# Shaping a nanobody against a SnoaL-like protein

The target is a SnoaL-like domain-containing protein from Actinomycetes: MTTTTRTDLEIVSGLYEAFGVRDLDTIRAAIAPDFTMTQTDRLPWGGTHRGPDGFFGFLGTLLSHLEPTLEIEALYDAGDHIVEVGHTTGTVLAHGNTFRLREIHTWTLRDGLVTSYHVYVDTPAMTAALRGETVTAE

The starting binder is a nanobody: QVQLVESGGALVQPGGSLRLSCAASGFTLSGFNVRWYRQAPGKEREWVAGMNVDWGLTSYEDSVKGRFTISRDDARNTVYLQMNSLKPEDTAVYYCNVPKNRSYWGQGTQVTVSS

Co-folded model of the target and the binder:
Amino acid sequence: MTTTTRTDLEIVSGLYEAFGVRDLDTIRAAIAPDFTMTQTDRLPWGGTHRGPDGFFGFLGTLLSHLEPTLEIEALYDAGDHIVEVGHTTGTVLAHGNTFRLREIHTWTLRDGLVTSYHVYVDTPAMTAALRGETVTAE
Amino acid sequence: QVQLVESGGALVQPGGSLRLSCAASGFTLSGFNVRWYRQAPGKEREWVAGMNVDWGLTSYEDSVKGRFTISRDDARNTVYLQMNSLKPEDTAVYYCNVPKNRSYWGQGTQVTVSS
Repeated sequence: MTTTTRTDLEIVSGLYEAFGVRDLDTIRAAIAPDFTMTQTDRLPWGGTHRGPDGFFGFLGTLLSHLEPTLEIEALYDAGDHIVEVGHTTGTVLAHGNTFRLREIHTWTLRDGLVTSYHVYVDTPAMTAALRGETVTAE
Repeated sequence: QVQLVESGGALVQPGGSLRLSCAASGFTLSGFNVRWYRQAPGKEREWVAGMNVDWGLTSYEDSVKGRFTISRDDARNTVYLQMNSLKPEDTAVYYCNVPKNRSYWGQGTQVTVSS
């Protein structure tokens, strides 16, 4: 018998692994139907996105602007949330400039499915990068 | 020589439809992400729609969602933007863009939506 029960931390860690290999089916299966995600609407991919289709709409828009890599520095089980701390690095596709910016993700889960995802980034620095500046922020 | 040529822009009435084409030459388009941008007079060029081949995702700017559809025909080495339910605010020069080692742009095609 090979049955395992995954913690919320293990589920979120598995999502980051699935992102790394572009496993859409695994990602979709982990997202609750009442899922929401948010990022500031000051960014082209921001606002509130609902359900698995909302998540992939957000991702598709982001990937039309950036070629990013997520550098995860820490992943915490904070009780009510799973918290990811790290940097987002990459290239702005329209201009070819680069960025490396502080980011934080927070996740909530219910019954092993993700119910919310919030993304925080240094928004003034990201906005400058989108205009063509090469930016680095701690 | 890598070249992108947009075509299909025209004058249409509000509510009308147009299909824009972006023909690529000098490389095979099928392995590359493609994006459509537009630029209205006196405004900055803005992103409209994109295709990401690595993820198999398409995406649209909020104001065109449900009205515009990006597609590709690899046999013709061409990307399309189907534009339905056109509005005066869609008036712009439309550009296709392919990111390679450097970004390549077409010369654009004018879309005018006016009664």

The site centers on a target helix running from Phe56 to His65. Nearby are Phe19, Leu24 and Ile27, the charged Arg22 and Glu67, and a loop carrying Leu93, Ala94 and His95. The nanobody initially meets this surface mostly through its second binding loop, CDR2. Residues are numbered sequentially along each chain, not by an antibody scheme.

Every structure and outcome here is a computed prediction, not a laboratory measurement. Each design modifies the best one so far, called the reference, and is compared with it.

## 1. Positions 35 and 53

Changing arginine 35 to asparagine and valine 53 to serine is predicted to be very helpful. In CDR1, Arg35 hydrogen-bonds to the backbone of target Ser64 and leans on Leu93, whereas Asn35 only grazes Ser64. Position 53 makes no lasting contact in either form.

The gains appear elsewhere: binder Asp54 forms a salt bridge with target Arg22, and binder Ser103 meets target Ala94 and bonds to its backbone. Removing the long arginine may let the surfaces settle together, though the changes are not tested separately. Both carry forward.

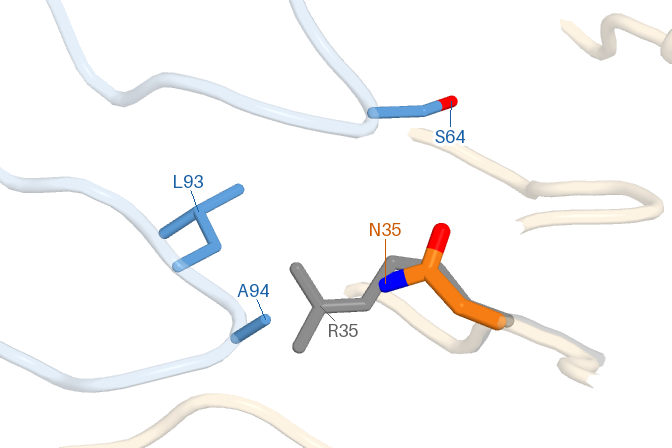
Arginine 35 (gray, old) to asparagine (orange, new), with target Ser64, Leu93 and Ala94 in blue. Here and below, any dashes link polar atoms that lie close in one sampled model; the description keeps to bonds found in a majority of the models.

## 2. Positions 30 and 32

Serine 30 to aspartate, together with phenylalanine 32 to leucine, is predicted to be helpful. Neither CDR1 position touches the target consistently before or after, so contacts do not explain the gain. Both changes join the reference.

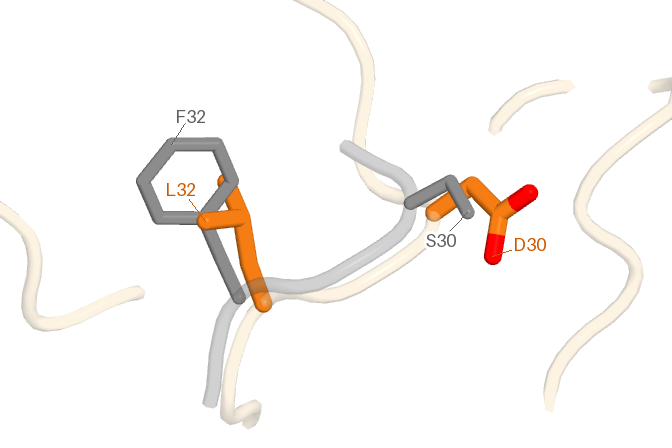
Serine 30 to aspartate and phenylalanine 32 to leucine, with no target residue close enough to draw.

## 3. Positions 35 and 54

Returning asparagine 35 to arginine while changing aspartate 54 to serine is predicted to be very harmful. Arg35 again reaches target Ser64 and Leu93, but binder Ser103 stops resting against target Ala94. In CDR2, neutral Ser54 offers target Arg22 a hydrogen bond in place of the salt bridge. Either change could contribute, and neither is kept.

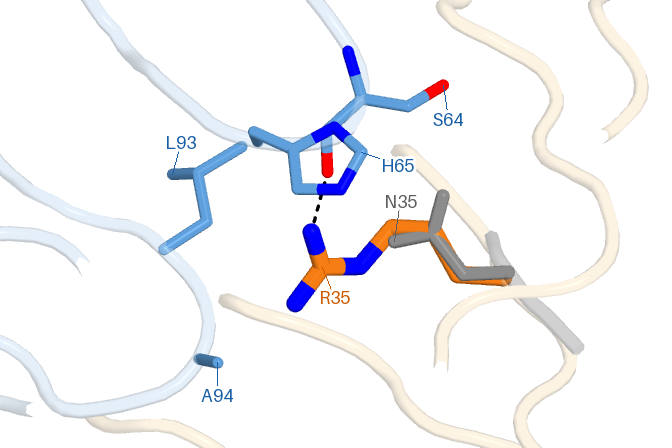
Asparagine 35 to arginine, beside target Ser64, His65, Leu93 and Ala94.

## 4. Positions 59 and 99

This design changes serine 59 to glutamine and proline 99 to methionine, a pair predicted to be very harmful. In the reference, Ser59 of CDR2 hydrogen-bonds to target Ser64 and the backbone of Gly60 and Thr61, while Pro99 of CDR3 rests on target Leu93. The variant cannot be placed reliably. Glutamine may be too long to fit against the helix, though methionine could also matter. The reference stands.

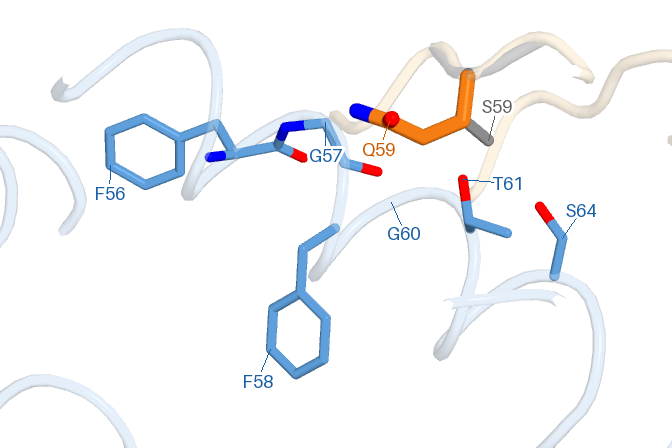
Serine 59 to glutamine, overlaid on the reference pose near target Gly60, Thr61 and Ser64.

## 5. Positions 55 and 59

Tryptophan 55 to arginine plus serine 59 to alanine is predicted to be very harmful. Trp55 of CDR2 lies across target Phe19, Arg22, Leu24, Leu59 and Leu63. Arginine would bring positive charge to this mostly oily patch, and alanine lacks the hydroxyl that Ser59 offers the helix. No dependable arrangement emerges, and both changes are dropped.

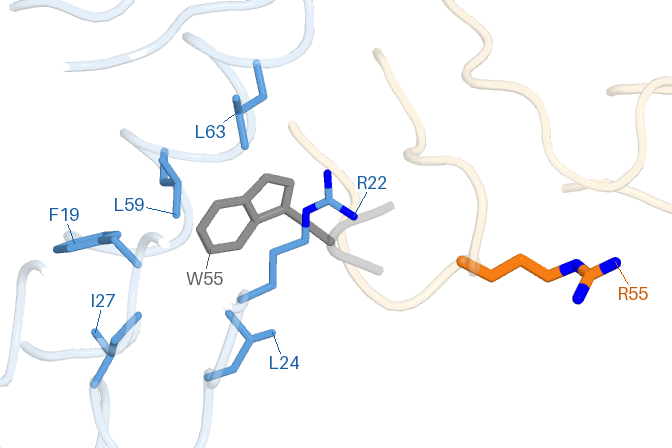
Tryptophan 55 to arginine, overlaid on the reference pose among target Phe19, Arg22, Leu24 and Leu63.

## 6. Positions 35 and 54

Changing both asparagine 35 and aspartate 54 to arginine is predicted to be very harmful. Arg35 bonds to the target backbone at Ser64 and Leu93, while binder Ser103 again loses its fit against target Ala94. Arg54 finds a salt bridge with target Glu67 but sits beside the equally positive Arg22. The new bonds apparently fail to cover these costs, so the reference stays.

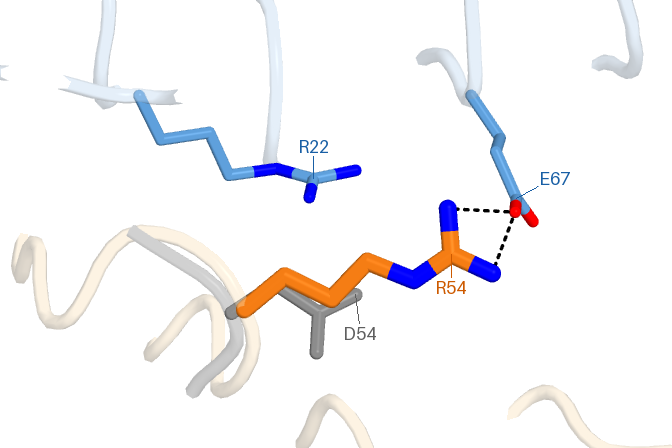
Aspartate 54 to arginine, with target Arg22 and Glu67.

## 7. Position 54

On its own, aspartate 54 to tyrosine is predicted to be harmful. Tyrosine still lies against target Arg22 and hydrogen-bonds to it, but the salt bridge is gone. This suggests that an opposite charge suits Arg22 better than a neutral polar partner does. Asp54 remains.

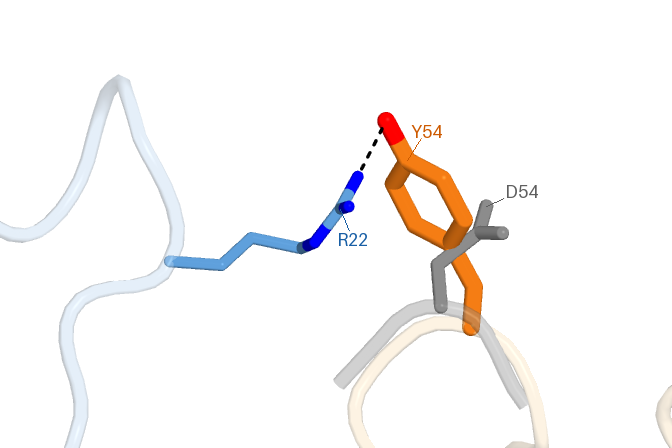
Aspartate 54 to tyrosine, next to target Arg22.

## 8. Position 99

Proline 99 to glycine is predicted to be helpful. Glycine gives up most of proline's contact with target Leu93, but binder Asn33 now meets that leucine and hydrogen-bonds to target Glu67. Binder Asn35 also gains a bond to the backbone of target Ser64. In exchange, binder Leu57 and Ser103 lose their packing against target Phe56 and Ala94, respectively.

Removing the rigid proline ring from CDR3 may give CDR1 room to approach. This design becomes the reference.

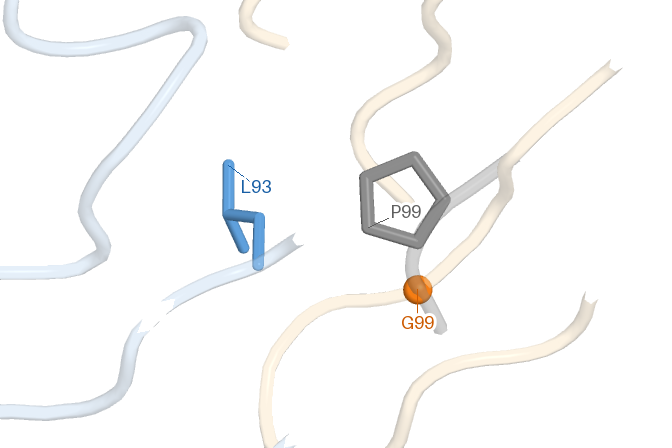
Proline 99 to glycine, beside target Leu93.

## 9. Positions 33 and 57

Together, asparagine 33 to serine and leucine 57 to tyrosine are predicted to be very harmful. Asn33 reaches target Glu67 and Leu93, and Leu57 of CDR2 sits against target Leu59 and Gly60. Serine may be too short and tyrosine too bulky, but the variant's placement is too uncertain to tell. Neither is kept.

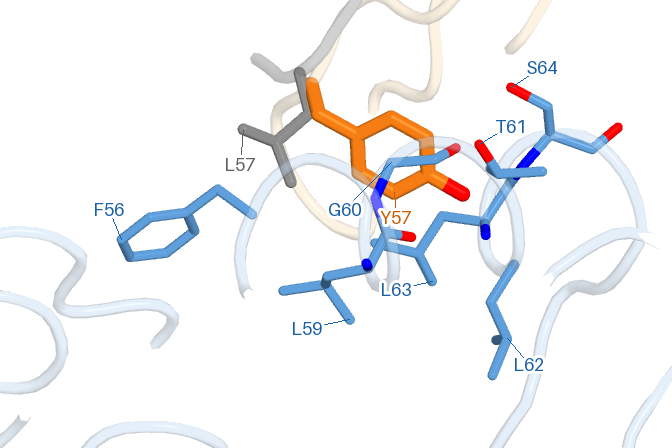
Leucine 57 to tyrosine, overlaid on the reference pose near target Phe56, Leu59 and Gly60.

## 10. Positions 50 and 55

Changing glycine 50 to serine and tryptophan 55 to threonine is predicted to be very harmful. Gly50 of CDR2 just brushes target Ser64, while Trp55 covers the hydrophobic patch. Threonine probably cannot span that surface, and serine adds bulk near the helix. The variant has no convincing docked position and is set aside.

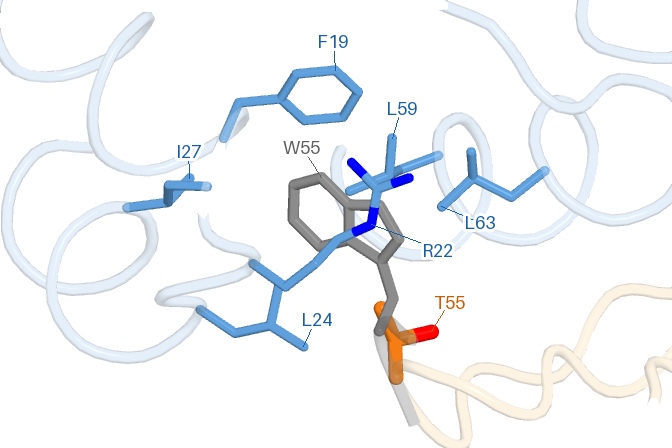
Tryptophan 55 to threonine, with target Phe19, Arg22, Leu24, Ile27, Leu59 and Leu63.

## 11. Positions 59 and 103

Serine 59 to threonine and serine 103 to asparagine are jointly predicted to be very harmful. Thr59 keeps the backbone bond to target Gly60 but loses the bond to Ser64. In CDR3, Asn103 holds the backbone of target Leu93 but lets go of Ala94 and His95. Binder Asn33 and Asn35 lose their hydrogen bonds too. Even modest extra bulk seems to disturb this polar network, so both serines stay.

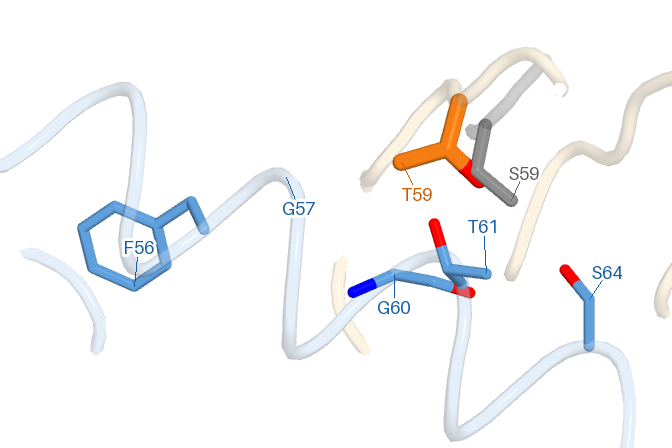
Serine 59 to threonine, beside target Gly60, Thr61 and Ser64.

## 12. Positions 50 and 103

Pairing glycine 50 to arginine with serine 103 to glycine is predicted to be very harmful. Arginine may crowd target Ser64, which Gly50 only skims. Glycine removes the side chain at a position that touches target His95 and bonds to the backbone of Leu93 and Ala94. With no trustworthy pose, the two effects remain guesses. The reference is unchanged.

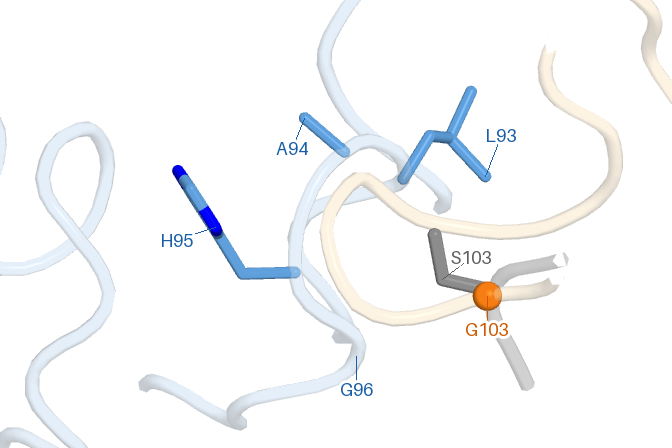
Serine 103 to glycine, overlaid on the reference pose near target Leu93, Ala94, His95 and Gly96.

## 13. Positions 35 and 57

Asparagine 35 to aspartate, combined with leucine 57 to phenylalanine, is predicted to be very harmful. Asp35 loses target Ser64, plausibly because its side chain cannot donate a hydrogen bond to a backbone carbonyl. Phe57 keeps leucine's contacts and adds target Leu24, Phe56 and Leu63.

The nanobody also shifts. Its Tyr37 takes over the bond to target Ser64, and its Lys100 forms a salt bridge with target Glu67, while its Asn33 disengages. New contacts need not mean a better fit, and the pair is dropped.

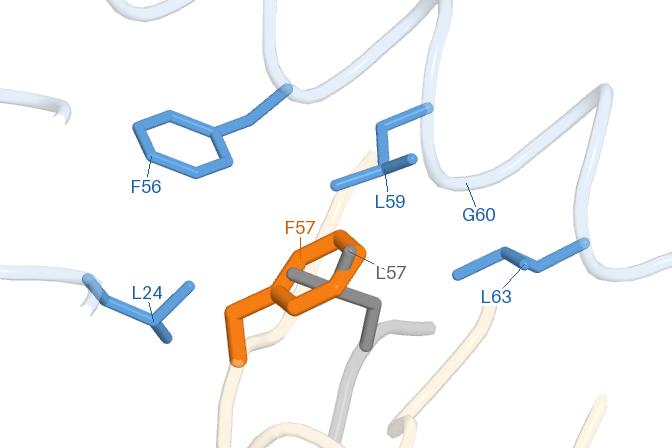
Leucine 57 to phenylalanine, among target Leu24, Phe56, Leu59, Gly60 and Leu63.

## 14. Position 59

The single change of serine 59 to tyrosine is predicted to be very harmful. Serine bonds to target Gly60 and Ser64, whereas the tyrosine variant finds no reliable placement. A large ring probably cannot fit so close to the helix. Ser59 is retained.

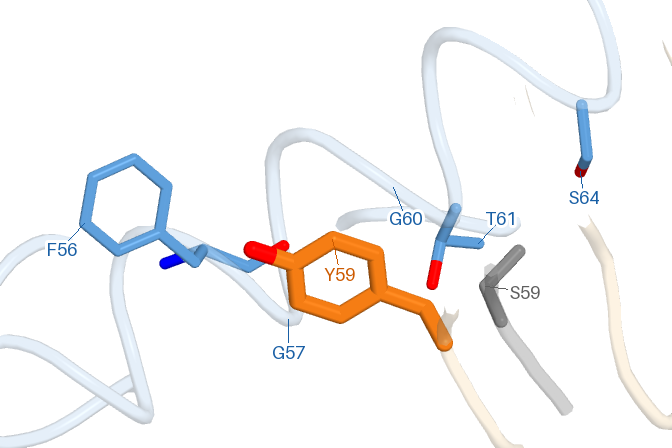
Serine 59 to tyrosine, near target Phe56, Gly57, Gly60, Thr61 and Ser64.

## 15. Position 100

Changing lysine 100 to phenylalanine is predicted to be harmful. Lys100 of CDR3 rests against target Glu67, but phenylalanine finds no lasting partner. Binder Asn33 and Asn52 lose hydrogen bonds to target Glu67 and Leu63, respectively. Binder Leu57 regains target Phe56, and binder Asp54 no longer sits near the like-charged Glu67, yet this apparently does not compensate. Lysine stays.

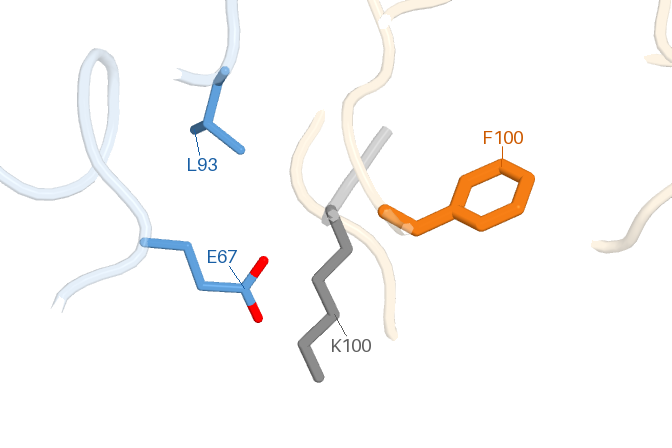
Lysine 100 to phenylalanine, with target Glu67 and Leu93.

## 16. Positions 35 and 103

Asparagine 35 to lysine alongside serine 103 to leucine is predicted to be very harmful. Both original residues bond to target backbone, Asn35 at Ser64 and Ser103 at Leu93 and Ala94. Lysine is longer and leucine has no hydroxyl, which may explain why the variant's position is unresolved. Neither carries forward.

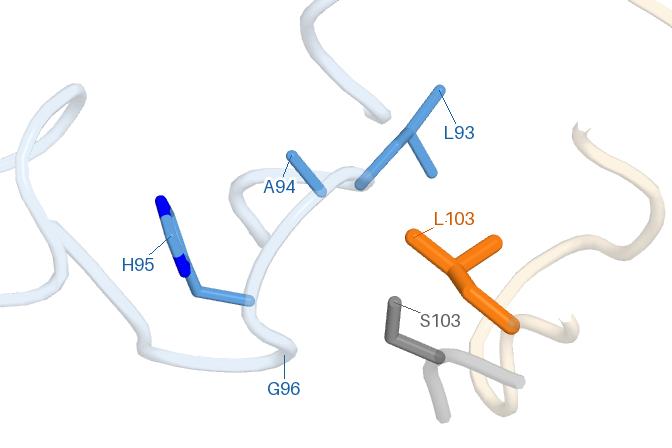
Serine 103 to leucine, beside target Leu93, Ala94, His95 and Gly96.

## 17. Position 55

By itself, tryptophan 55 to glutamine is predicted to be very harmful. Tryptophan spans target Phe19, Arg22, Leu24, Ile27, Leu59 and Leu63, and with glutamine no credible complex forms. This isolated change supports the idea that the patch needs a broad nonpolar partner. Trp55 stays.

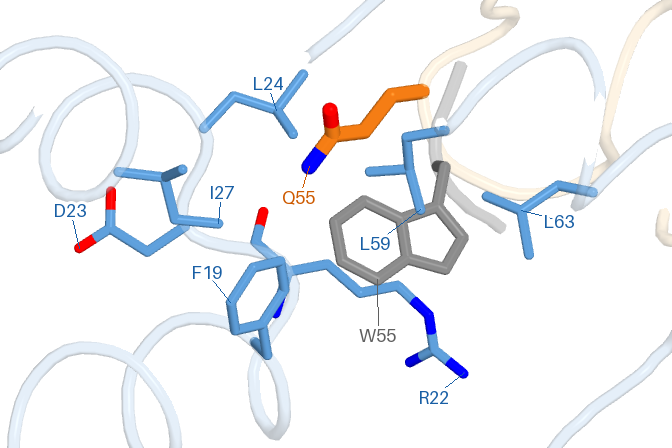
Tryptophan 55 to glutamine, overlaid on the reference pose among target Phe19, Leu24, Ile27, Leu59 and Leu63.

## What this target wants

The best design overall is design 8: QVQLVESGGALVQPGGSLRLSCAASGFTLDGLNVNWYRQAPGKEREWVAGMNSDWGLTSYEDSVKGRFTISRDDARNTVYLQMNSLKPEDTAVYYCNVGKNRSYWGQGTQVTVSS

It carries Asp30, Leu32, Asn35, Ser53 and Gly99. It is predicted to be far better than the start, with a confidently modelled interface.

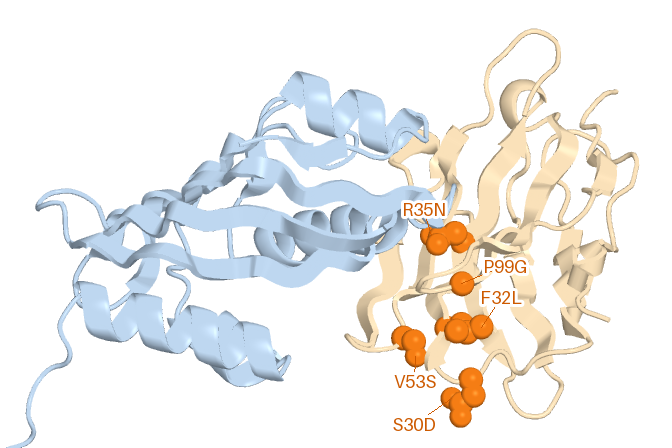
The whole complex, with the target pale blue, the binder pale orange and side chains that differ from the start as orange spheres.

The predictions favor a broad aromatic residue, binder Trp55, on the target's hydrophobic patch, with binder Leu57 and framework Trp47 along the helix. At the edges they favor complementary charges: binder Asp54 for target Arg22, and binder Lys100 near target Glu67.

Close to the target backbone, they favor compact hydrogen-bonding side chains: binder Asn35 and Ser59 against the helix, and Ser103 against the loop. Glycine is preferred to proline at binder position 99, apparently letting Asn33 and Asn35 engage. Single changes support the choices at 54, 55, 59, 99 and 100, while the other tested positions rest on paired changes.

The predictions argue against polar replacements for Trp55, removing the negative charge at 54, and bulk at 59. With less certainty, they also disfavor charged residues at 35, larger ones at 50 or 57, and replacing Ser103.